Nanobody mutations against a STAS domain-containing protein from Micromonosporaceae

Target sequence: MQASDPIAGLWVVADTAADGVLTLTMTGELSITTAETARTQLTALLERSPAPQARLDLSGLDFCDLAGLRLLLHVSAQTAAAGRAVRVSAASPAVDYLLTLTRTAPSLGYQPAAESPPDGTRSA

Starting nanobody, numbered sequentially like the target rather than by an antibody scheme: QVQLQESGGGLVQAGGSLRLSCAASGNYNSSMPTGWYRQAPGKEREFVAGITRRGTYYADSVKGRFTISRDNAKNTVYLQMNSLKPEDTAVYYCAAREPGVIKMYWGQGTQVTVSS

The predicted pose of the binder on its target:
Amino acid sequence: MQASDPIAGLWVVADTAADGVLTLTMTGELSITTAETARTQLTALLERSPAPQARLDLSGLDFCDLAGLRLLLHVSAQTAAAGRAVRVSAASPAVDYLLTLTRTAPSLGYQPAAESPPDGTRSA
Amino acid sequence: QVQLQESGGGLVQAGGSLRLSCAASGNYNSSMPTGWYRQAPGKEREFVAGITRRGTYYADSVKGRFTISRDNAKNTVYLQMNSLKPEDTAVYYCAAREPGVIKMYWGQGTQVTVSS
Repeated sequence: MQASDPIAGLWVVADTAADGVLTLTMTGELSITTAETARTQLTALLERSPAPQARLDLSGLDFCDLAGLRLLLHVSAQTAAAGRAVRVSAASPAVDYLLTLTRTAPSLGYQPAAESPPDGTRSA
Repeated sequence: QVQLQESGGGLVQAGGSLRLSCAASGNYNSSMPTGWYRQAPGKEREFVAGITRRGTYYADSVKGRFTISRDNAKNTVYLQMNSLKPEDTAVYYCAAREPGVIKMYWGQGTQVTVSS
């Protein structure tokens, strides 16, 4: 925990919402340099919670590379194999772009910004 | 480019308080993750406190004693340091992250010395 750094590194916080869904909030950088730490932390947090579903809030990830993406996909697949649903509920612009470019958003249950109406749209 | 300038350091007795300021100029904006680090003689630079669009964050060693805040109108980040201990003695650095790339901006640092 003391090695966590939301500015120059990675910070992961767990909270269980009133609806019983575990929310894992990641802040900082998810990359080749932080992915092993992230895997250890995410695994421990998921193991400590009995929640059958988890949300990944990635709106605070200011940087994510392909190593970070591989970690997210691995954790999602591993938890699905254990019978637990994991989905990305929010993403920073950097993560949104990466998931869109790589076409991996559906694998993480994420709705990319390009597939949503722009804010201020007055659609009928 | 972002420039960061720390101020407010000095000598204080144990149990005392100081408030550090980090004035940001250039292309800084309030969505940039910004925080404080410190480096004591012979030790590695360590994270102290940070403020992001998600909230505030603290190293365990300072939680409950230090408070980070940001004045968006002035592009200035503050570190209120209470109940200071000799182990808080260090050079304190302000840092900000450029979103979307691996790039950090650093200030030059301000000395904080806590005497017993």

All structures and binding outcomes here were computer predictions, not measurements.

Candidate 1. The predicted grip of the Tyr58 to Ile variant neither tightened nor loosened. This CDR2 tyrosine had only grazed target Trp11, and isoleucine made no lasting contact, so there was probably little to lose. The starting design remained the current lead.

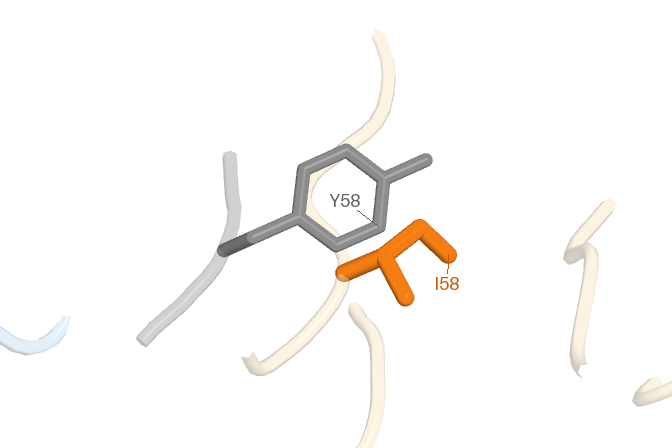
Tyr58 to Ile, with no target residue near enough to draw; close-ups show old side chains in gray, new ones in orange and target residues in blue. In every panel, a dashed line is a polar contact in that particular model; some don't hold up in repeat predictions, and the text doesn't count them.

Candidate 2. Arg53 to Tyr with Arg54 to Lys, both in CDR2, was likely an improvement. Arg53 had hydrogen-bonded to the backbone of target Ser59. Tyrosine kept that bond, added others to the Ser59 side chain and Gly60 backbone, and packed against both loop residues. Lys54 preserved the positive charge and the salt bridge to target Asp57. The pair became the current lead, though this comparison could not divide the credit.

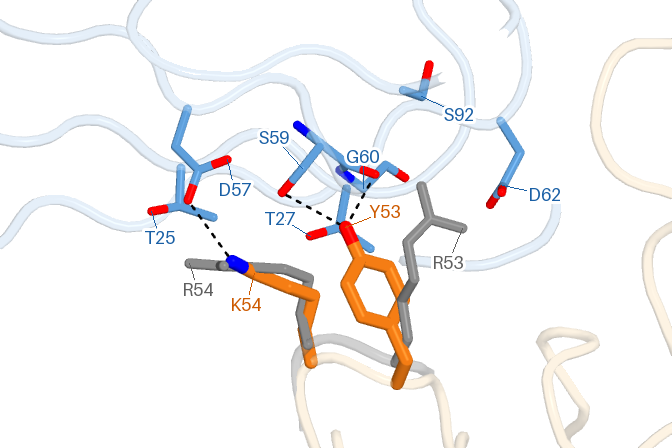
Arg53 to Tyr and Arg54 to Lys, near target Asp57, Ser59 and Gly60.

Candidate 3. The Tyr57 to Arg variant showed far poorer predicted binding and was dropped. In CDR2, Tyr57 had rested against target Pro6 and Trp11, rings that suit an aromatic partner. A flexible, charged side chain probably matched them badly, although no reliable pose emerged to confirm this.

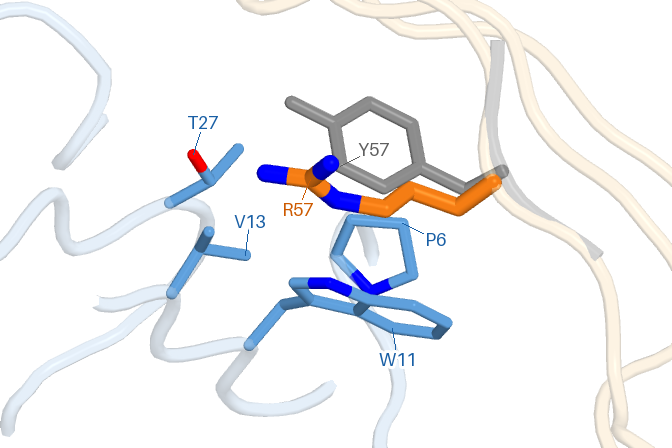
Tyr57 to Arg, overlaid on the earlier pose near target Pro6 and Trp11.

Candidate 4. The modelled grip of the Met104 to Ile variant loosened, so methionine stayed. This CDR3 residue had packed against target Ile7 and Ala8, which the shorter, branched isoleucine only brushed. New contacts formed elsewhere with target Pro6 and Ile7, but framework Tyr37 lost its hydrogen bond to the target's Ala8 backbone, framework Phe47 left target Trp11, and Tyr53 lost its bond to the target's Ser59 side chain. Reach and shape appeared to matter as well as hydrophobicity.

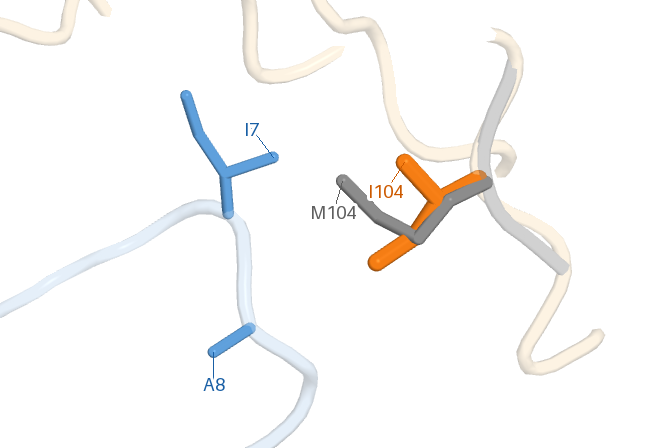
Met104 to Ile beside target Ile7 and Ala8, with the old binder overlaid on the new pose.

Candidate 5. Ile102 to Leu, in CDR3, was likely a wash. The side chain traded packing on target Phe63 for packing on target Glu29. Among other shifts, the binder's Arg97 gained a salt bridge to target Asp62, while its Tyr53 lost a hydrogen bond to target Ser59. The exchanges seemed to balance, and the current lead stood.

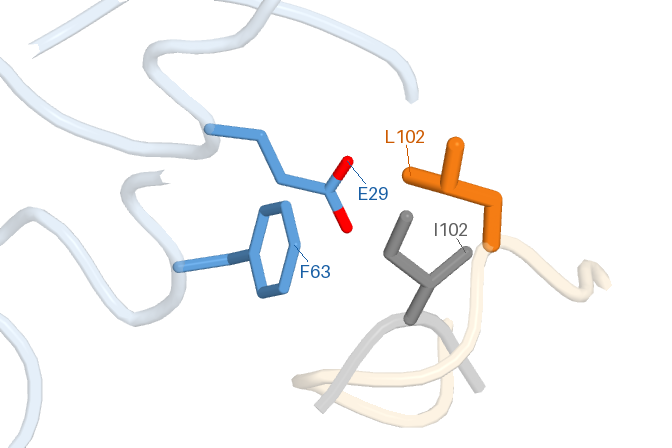
Ile102 to Leu, near target Glu29 and Phe63.

Candidate 6. The Tyr57 to Ser variant showed much poorer computed binding and was discarded without a dependable pose. Serine retained a hydroxyl but lacked the ring that had covered target Pro6 and Trp11. A hydroxyl on so short a side chain was apparently no substitute.

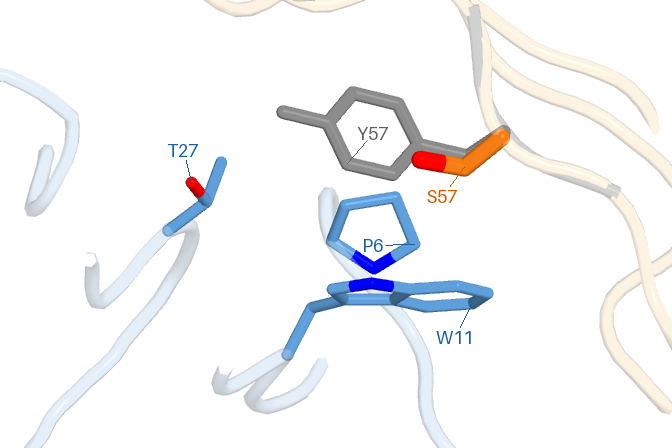
Tyr57 to Ser, overlaid on the earlier pose near target Pro6, Trp11 and Thr27.

Candidate 7. With Gly35 to Phe in CDR1 and Thr52 to Leu in CDR2, the predicted grip loosened sharply, and neither was kept. Gly35 had lain just within reach of target Ile7, and Thr52 of target Pro6 and Thr27. Light contact need not mean spare room, and added bulk may have crowded the target's N-terminal loop. With two mutations and no trustworthy pose, the cause stayed uncertain.

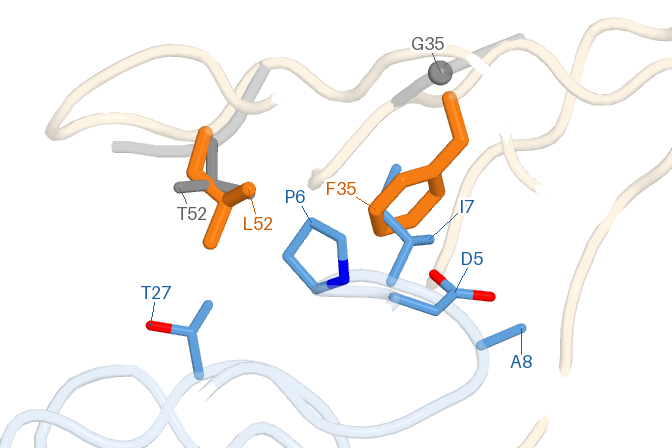
Gly35 to Phe and Thr52 to Leu, overlaid on the earlier pose near target Pro6, Ile7 and Thr27.

Candidate 8. Tyr57 to Trp was likely a major setback and was rejected. Tryptophan was aromatic too, yet no convincing pose replaced tyrosine's packing on target Pro6 and Trp11. Together with the arginine and serine results, this suggested a site that needed tyrosine's particular size and shape, and perhaps its precisely placed hydroxyl.

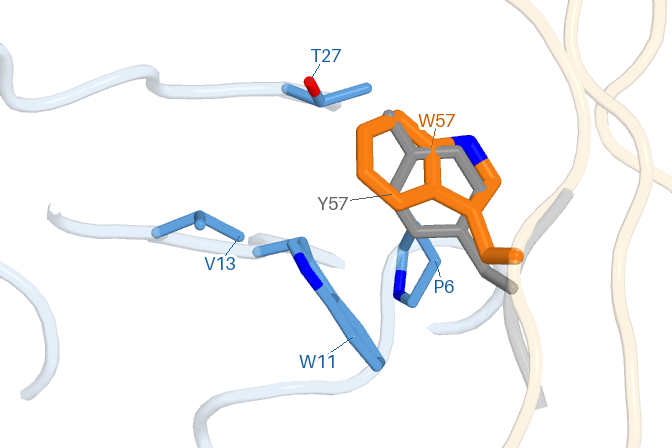
Tyr57 to Trp, near target Pro6, Trp11, Val13 and Thr27.

Candidate 9. The Pro99 to Leu variant showed essentially unchanged predicted binding. Leucine packed against target Asp62, which the CDR3 proline had hardly reached. However, the binder's Arg97 switched its salt bridge from target Glu29 to Asp62, and its Tyr53 lost hydrogen bonds to target Ser59 and Gly60. The extra packing brought no net gain, so proline stayed.

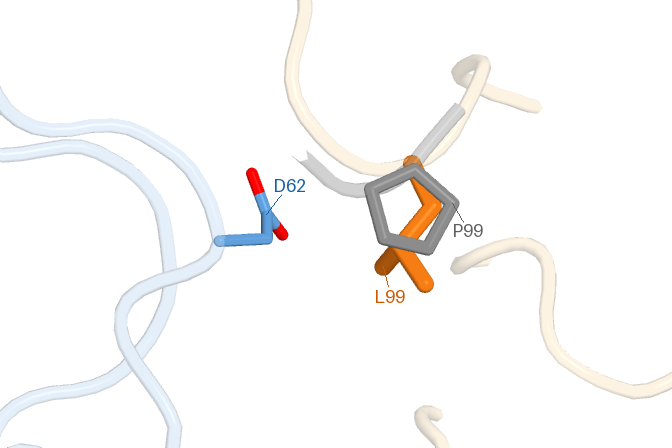
Pro99 to Leu, beside target Asp62.

Candidate 10. With Gly100 to Trp and Met104 to Trp, both in CDR3, the computed grip loosened greatly, and the pair was abandoned. Gly100 had formed a backbone-to-backbone hydrogen bond with target Asp62, while Met104 had fitted against target Ile7 and Ala8. A bulky indole could have disrupted either close approach, but no credible pose showed which.

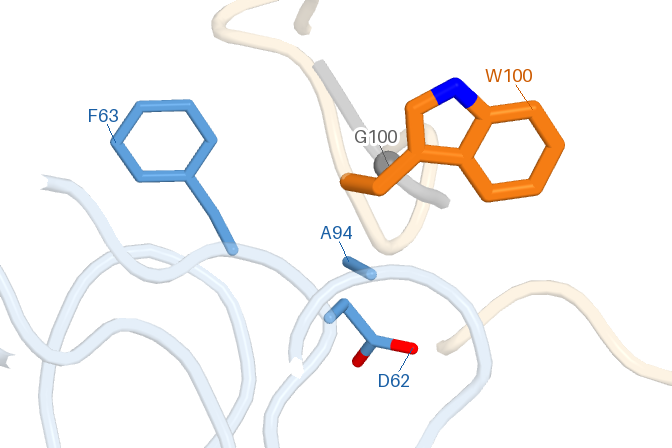
Gly100 to Trp, overlaid on the earlier pose near target Asp62, Phe63 and Ala94.

Candidate 11. Arg97 to Asp was likely a severe setback, and arginine was retained. From CDR3, it had hydrogen-bonded to the backbone of target Ile7, formed a salt bridge with Glu29 and packed against Asp62. The variant had no reliable pose. Aspartate presumably lacked the reach for these contacts and brought a repelling charge toward two acidic target residues.

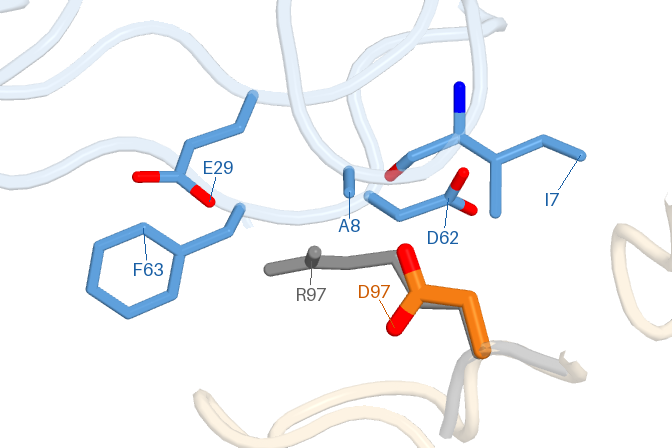
Arg97 to Asp, overlaid on the earlier pose near target Ile7, Glu29 and Asp62.

Candidate 12. The variant combining Gly35 to Lys with Tyr58 to Arg showed far poorer modelled binding and was set aside, its pose unresolved. The original residues had only skimmed target Ile7 and Trp11, respectively. Position 58 had tolerated isoleucine, whereas both variants that enlarged Gly35 fared badly. That cast suspicion on crowding at position 35, although it was never mutated alone.

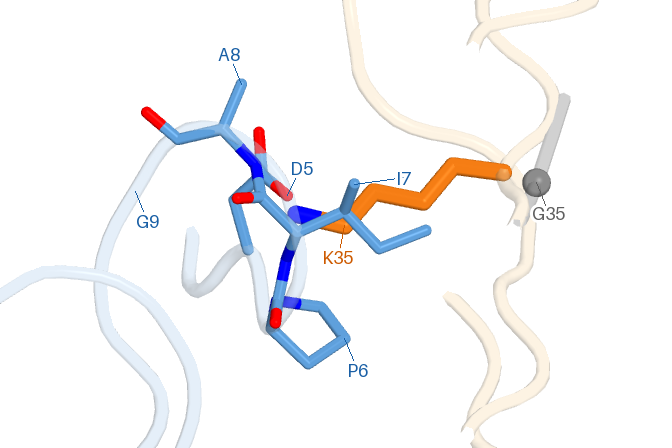
Gly35 to Lys, overlaid on the earlier pose near target Asp5, Pro6, Ile7 and Ala8.

Candidate 13. With Thr52 to Gly and Tyr53 to Gln, the predicted grip loosened markedly, and the current lead held. Thr52 had made slight contact with target Pro6 and Thr27, while Tyr53 had packed and hydrogen-bonded at target Ser59 and Gly60. Glycine may have made CDR2 too flexible, or glutamine may have suited the target loop poorly. No dependable pose was available to separate these explanations.

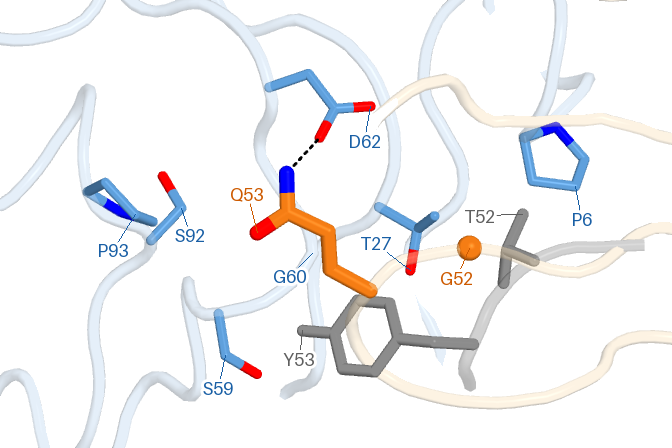
Thr52 to Gly and Tyr53 to Gln, near target Pro6, Thr27, Ser59 and Gly60.

Candidate 14. Ile102 to Met was likely a wash and was not adopted. Methionine kept the packing on target Phe63 and also reached target Glu29. As with leucine, laying an uncharged, nonpolar side chain against that acidic residue seemed to add little.

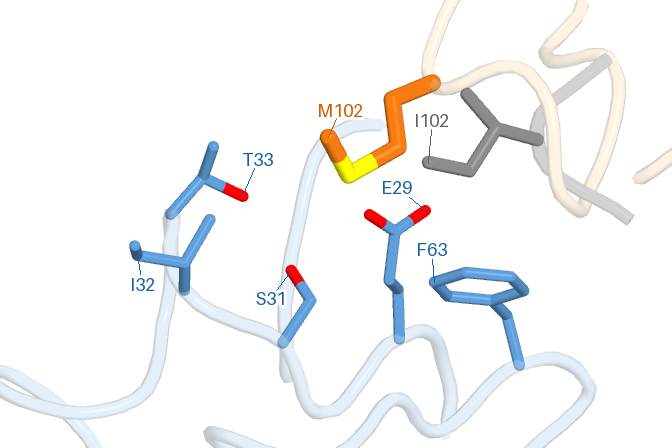
Ile102 to Met, near target Glu29, Ser31 and Phe63.

Candidate 15. The Pro33 to Val variant showed poorer predicted binding, so proline stayed. This CDR1 residue had packed against target Ile7. Valine was similarly small and nonpolar but yielded no convincing pose, suggesting that proline's ring shape or its restraint on the backbone mattered.

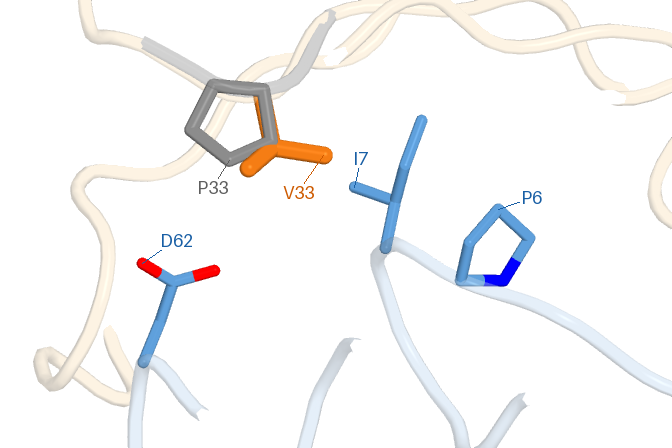
Pro33 to Val, overlaid on the earlier pose near target Pro6, Ile7 and Asp62.

Candidate 16. The modelled grip of the Tyr53 to Arg variant tightened, and it became the current lead. The restored arginine kept only the hydrogen bond to the backbone of target Ser59, while the binder's Lys54 gained packing on target Gly60. Position 53 thus did better with fewer contacts, which the contacts alone did not readily explain. This design differed from the start only by Arg54 to Lys, so the lysine could now be credited with the predicted gain in candidate 2.

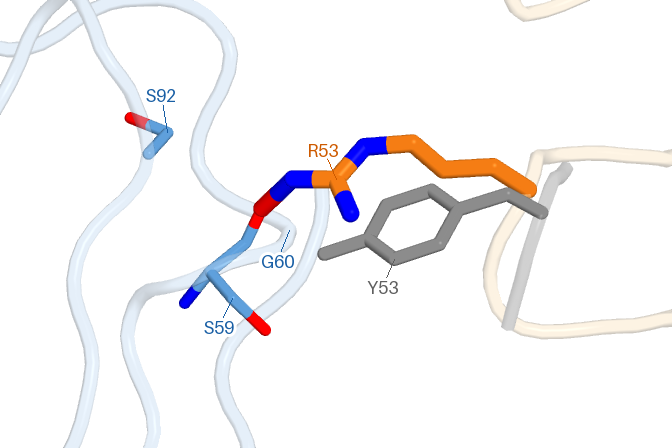
Tyr53 to Arg, near target Ser59, Gly60 and Ser92.

Candidate 17. Pro99 to Gly was likely a wash and was not carried forward. Both residues made only glancing contact with target Asp62. Since leucine had also made little difference, position 99 appeared to contribute little through either its side chain or its rigidity.

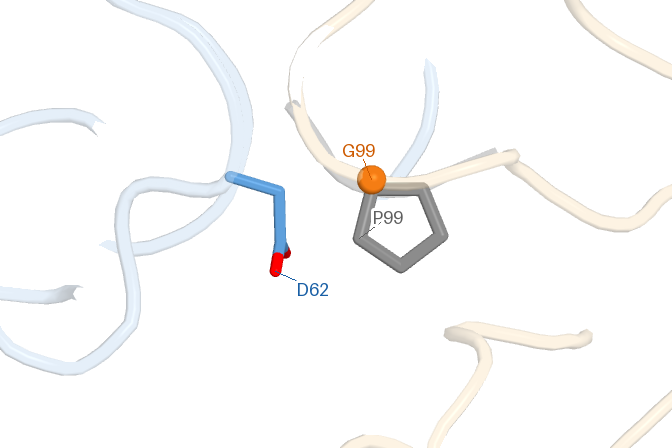
Pro99 to Gly, beside target Asp62.

Candidate 18. The Ile102 to Arg variant showed better predicted binding and became the current lead. Arginine preserved the packing on target Phe63 while adding salt bridges to target Glu29 and Asp65 and a hydrogen bond to target Ser31. Its long stem could serve as a nonpolar contact, and its charged tip probably supplied what isoleucine, leucine and methionine could not offer this acidic patch.

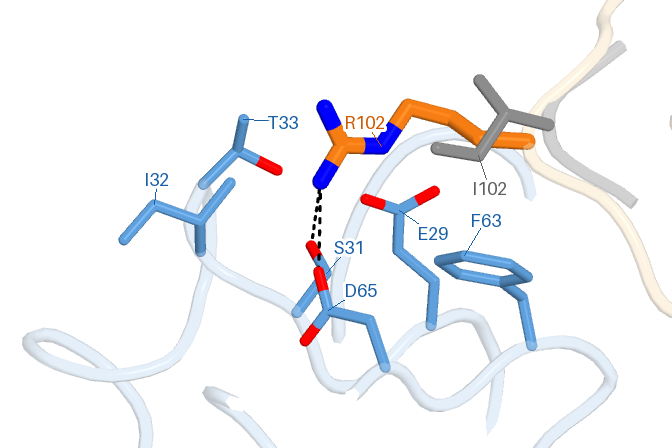
Ile102 to Arg, near target Glu29, Ser31, Phe63 and Asp65.

The best design overall carried Arg54 to Lys and Ile102 to Arg. Its predicted binding was far better than the starting nanobody's, although the modelled interface was only moderately certain.

Final sequence: QVQLQESGGGLVQAGGSLRLSCAASGNYNSSMPTGWYRQAPGKEREFVAGITRKGTYYADSVKGRFTISRDNAKNTVYLQMNSLKPEDTAVYYCAAREPGVRKMYWGQGTQVTVSS

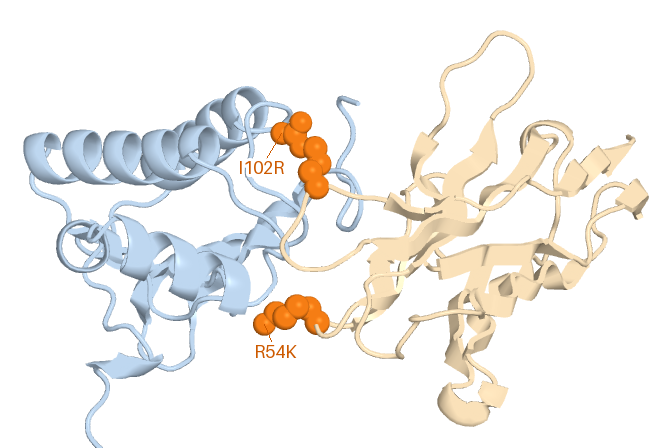
The final complex, with the target in pale blue, the binder in pale orange and side chains that differ from the start as orange spheres.

The predictions favored a close fit around the target's N-terminal loop and Trp11. The binder's Tyr57 covered target Pro6, Trp11 and Thr27 and hydrogen-bonded to Thr27, and none of its replacements was tolerated. The binder's Pro33 and Met104 suited target Ile7 better than branched substitutes did. Framework Tyr37 and Phe47, never mutated, added aromatic contacts around target Asp5, Pro6 and Trp11.

The predictions also favored long, positively charged side chains facing the target's acidic residues: Lys54 at target Asp57, Arg97 at target Glu29, and Arg102 at target Glu29 and Asp65. Beside target Ser59, arginine was preferred to tyrosine at binder position 53. Binder positions 58 and 99 accepted the single mutations tried but gained nothing. The models argued against negative charge at binder position 97 and, less certainly because those mutations came in pairs, against enlarging Gly35 or Gly100 or replacing Thr52.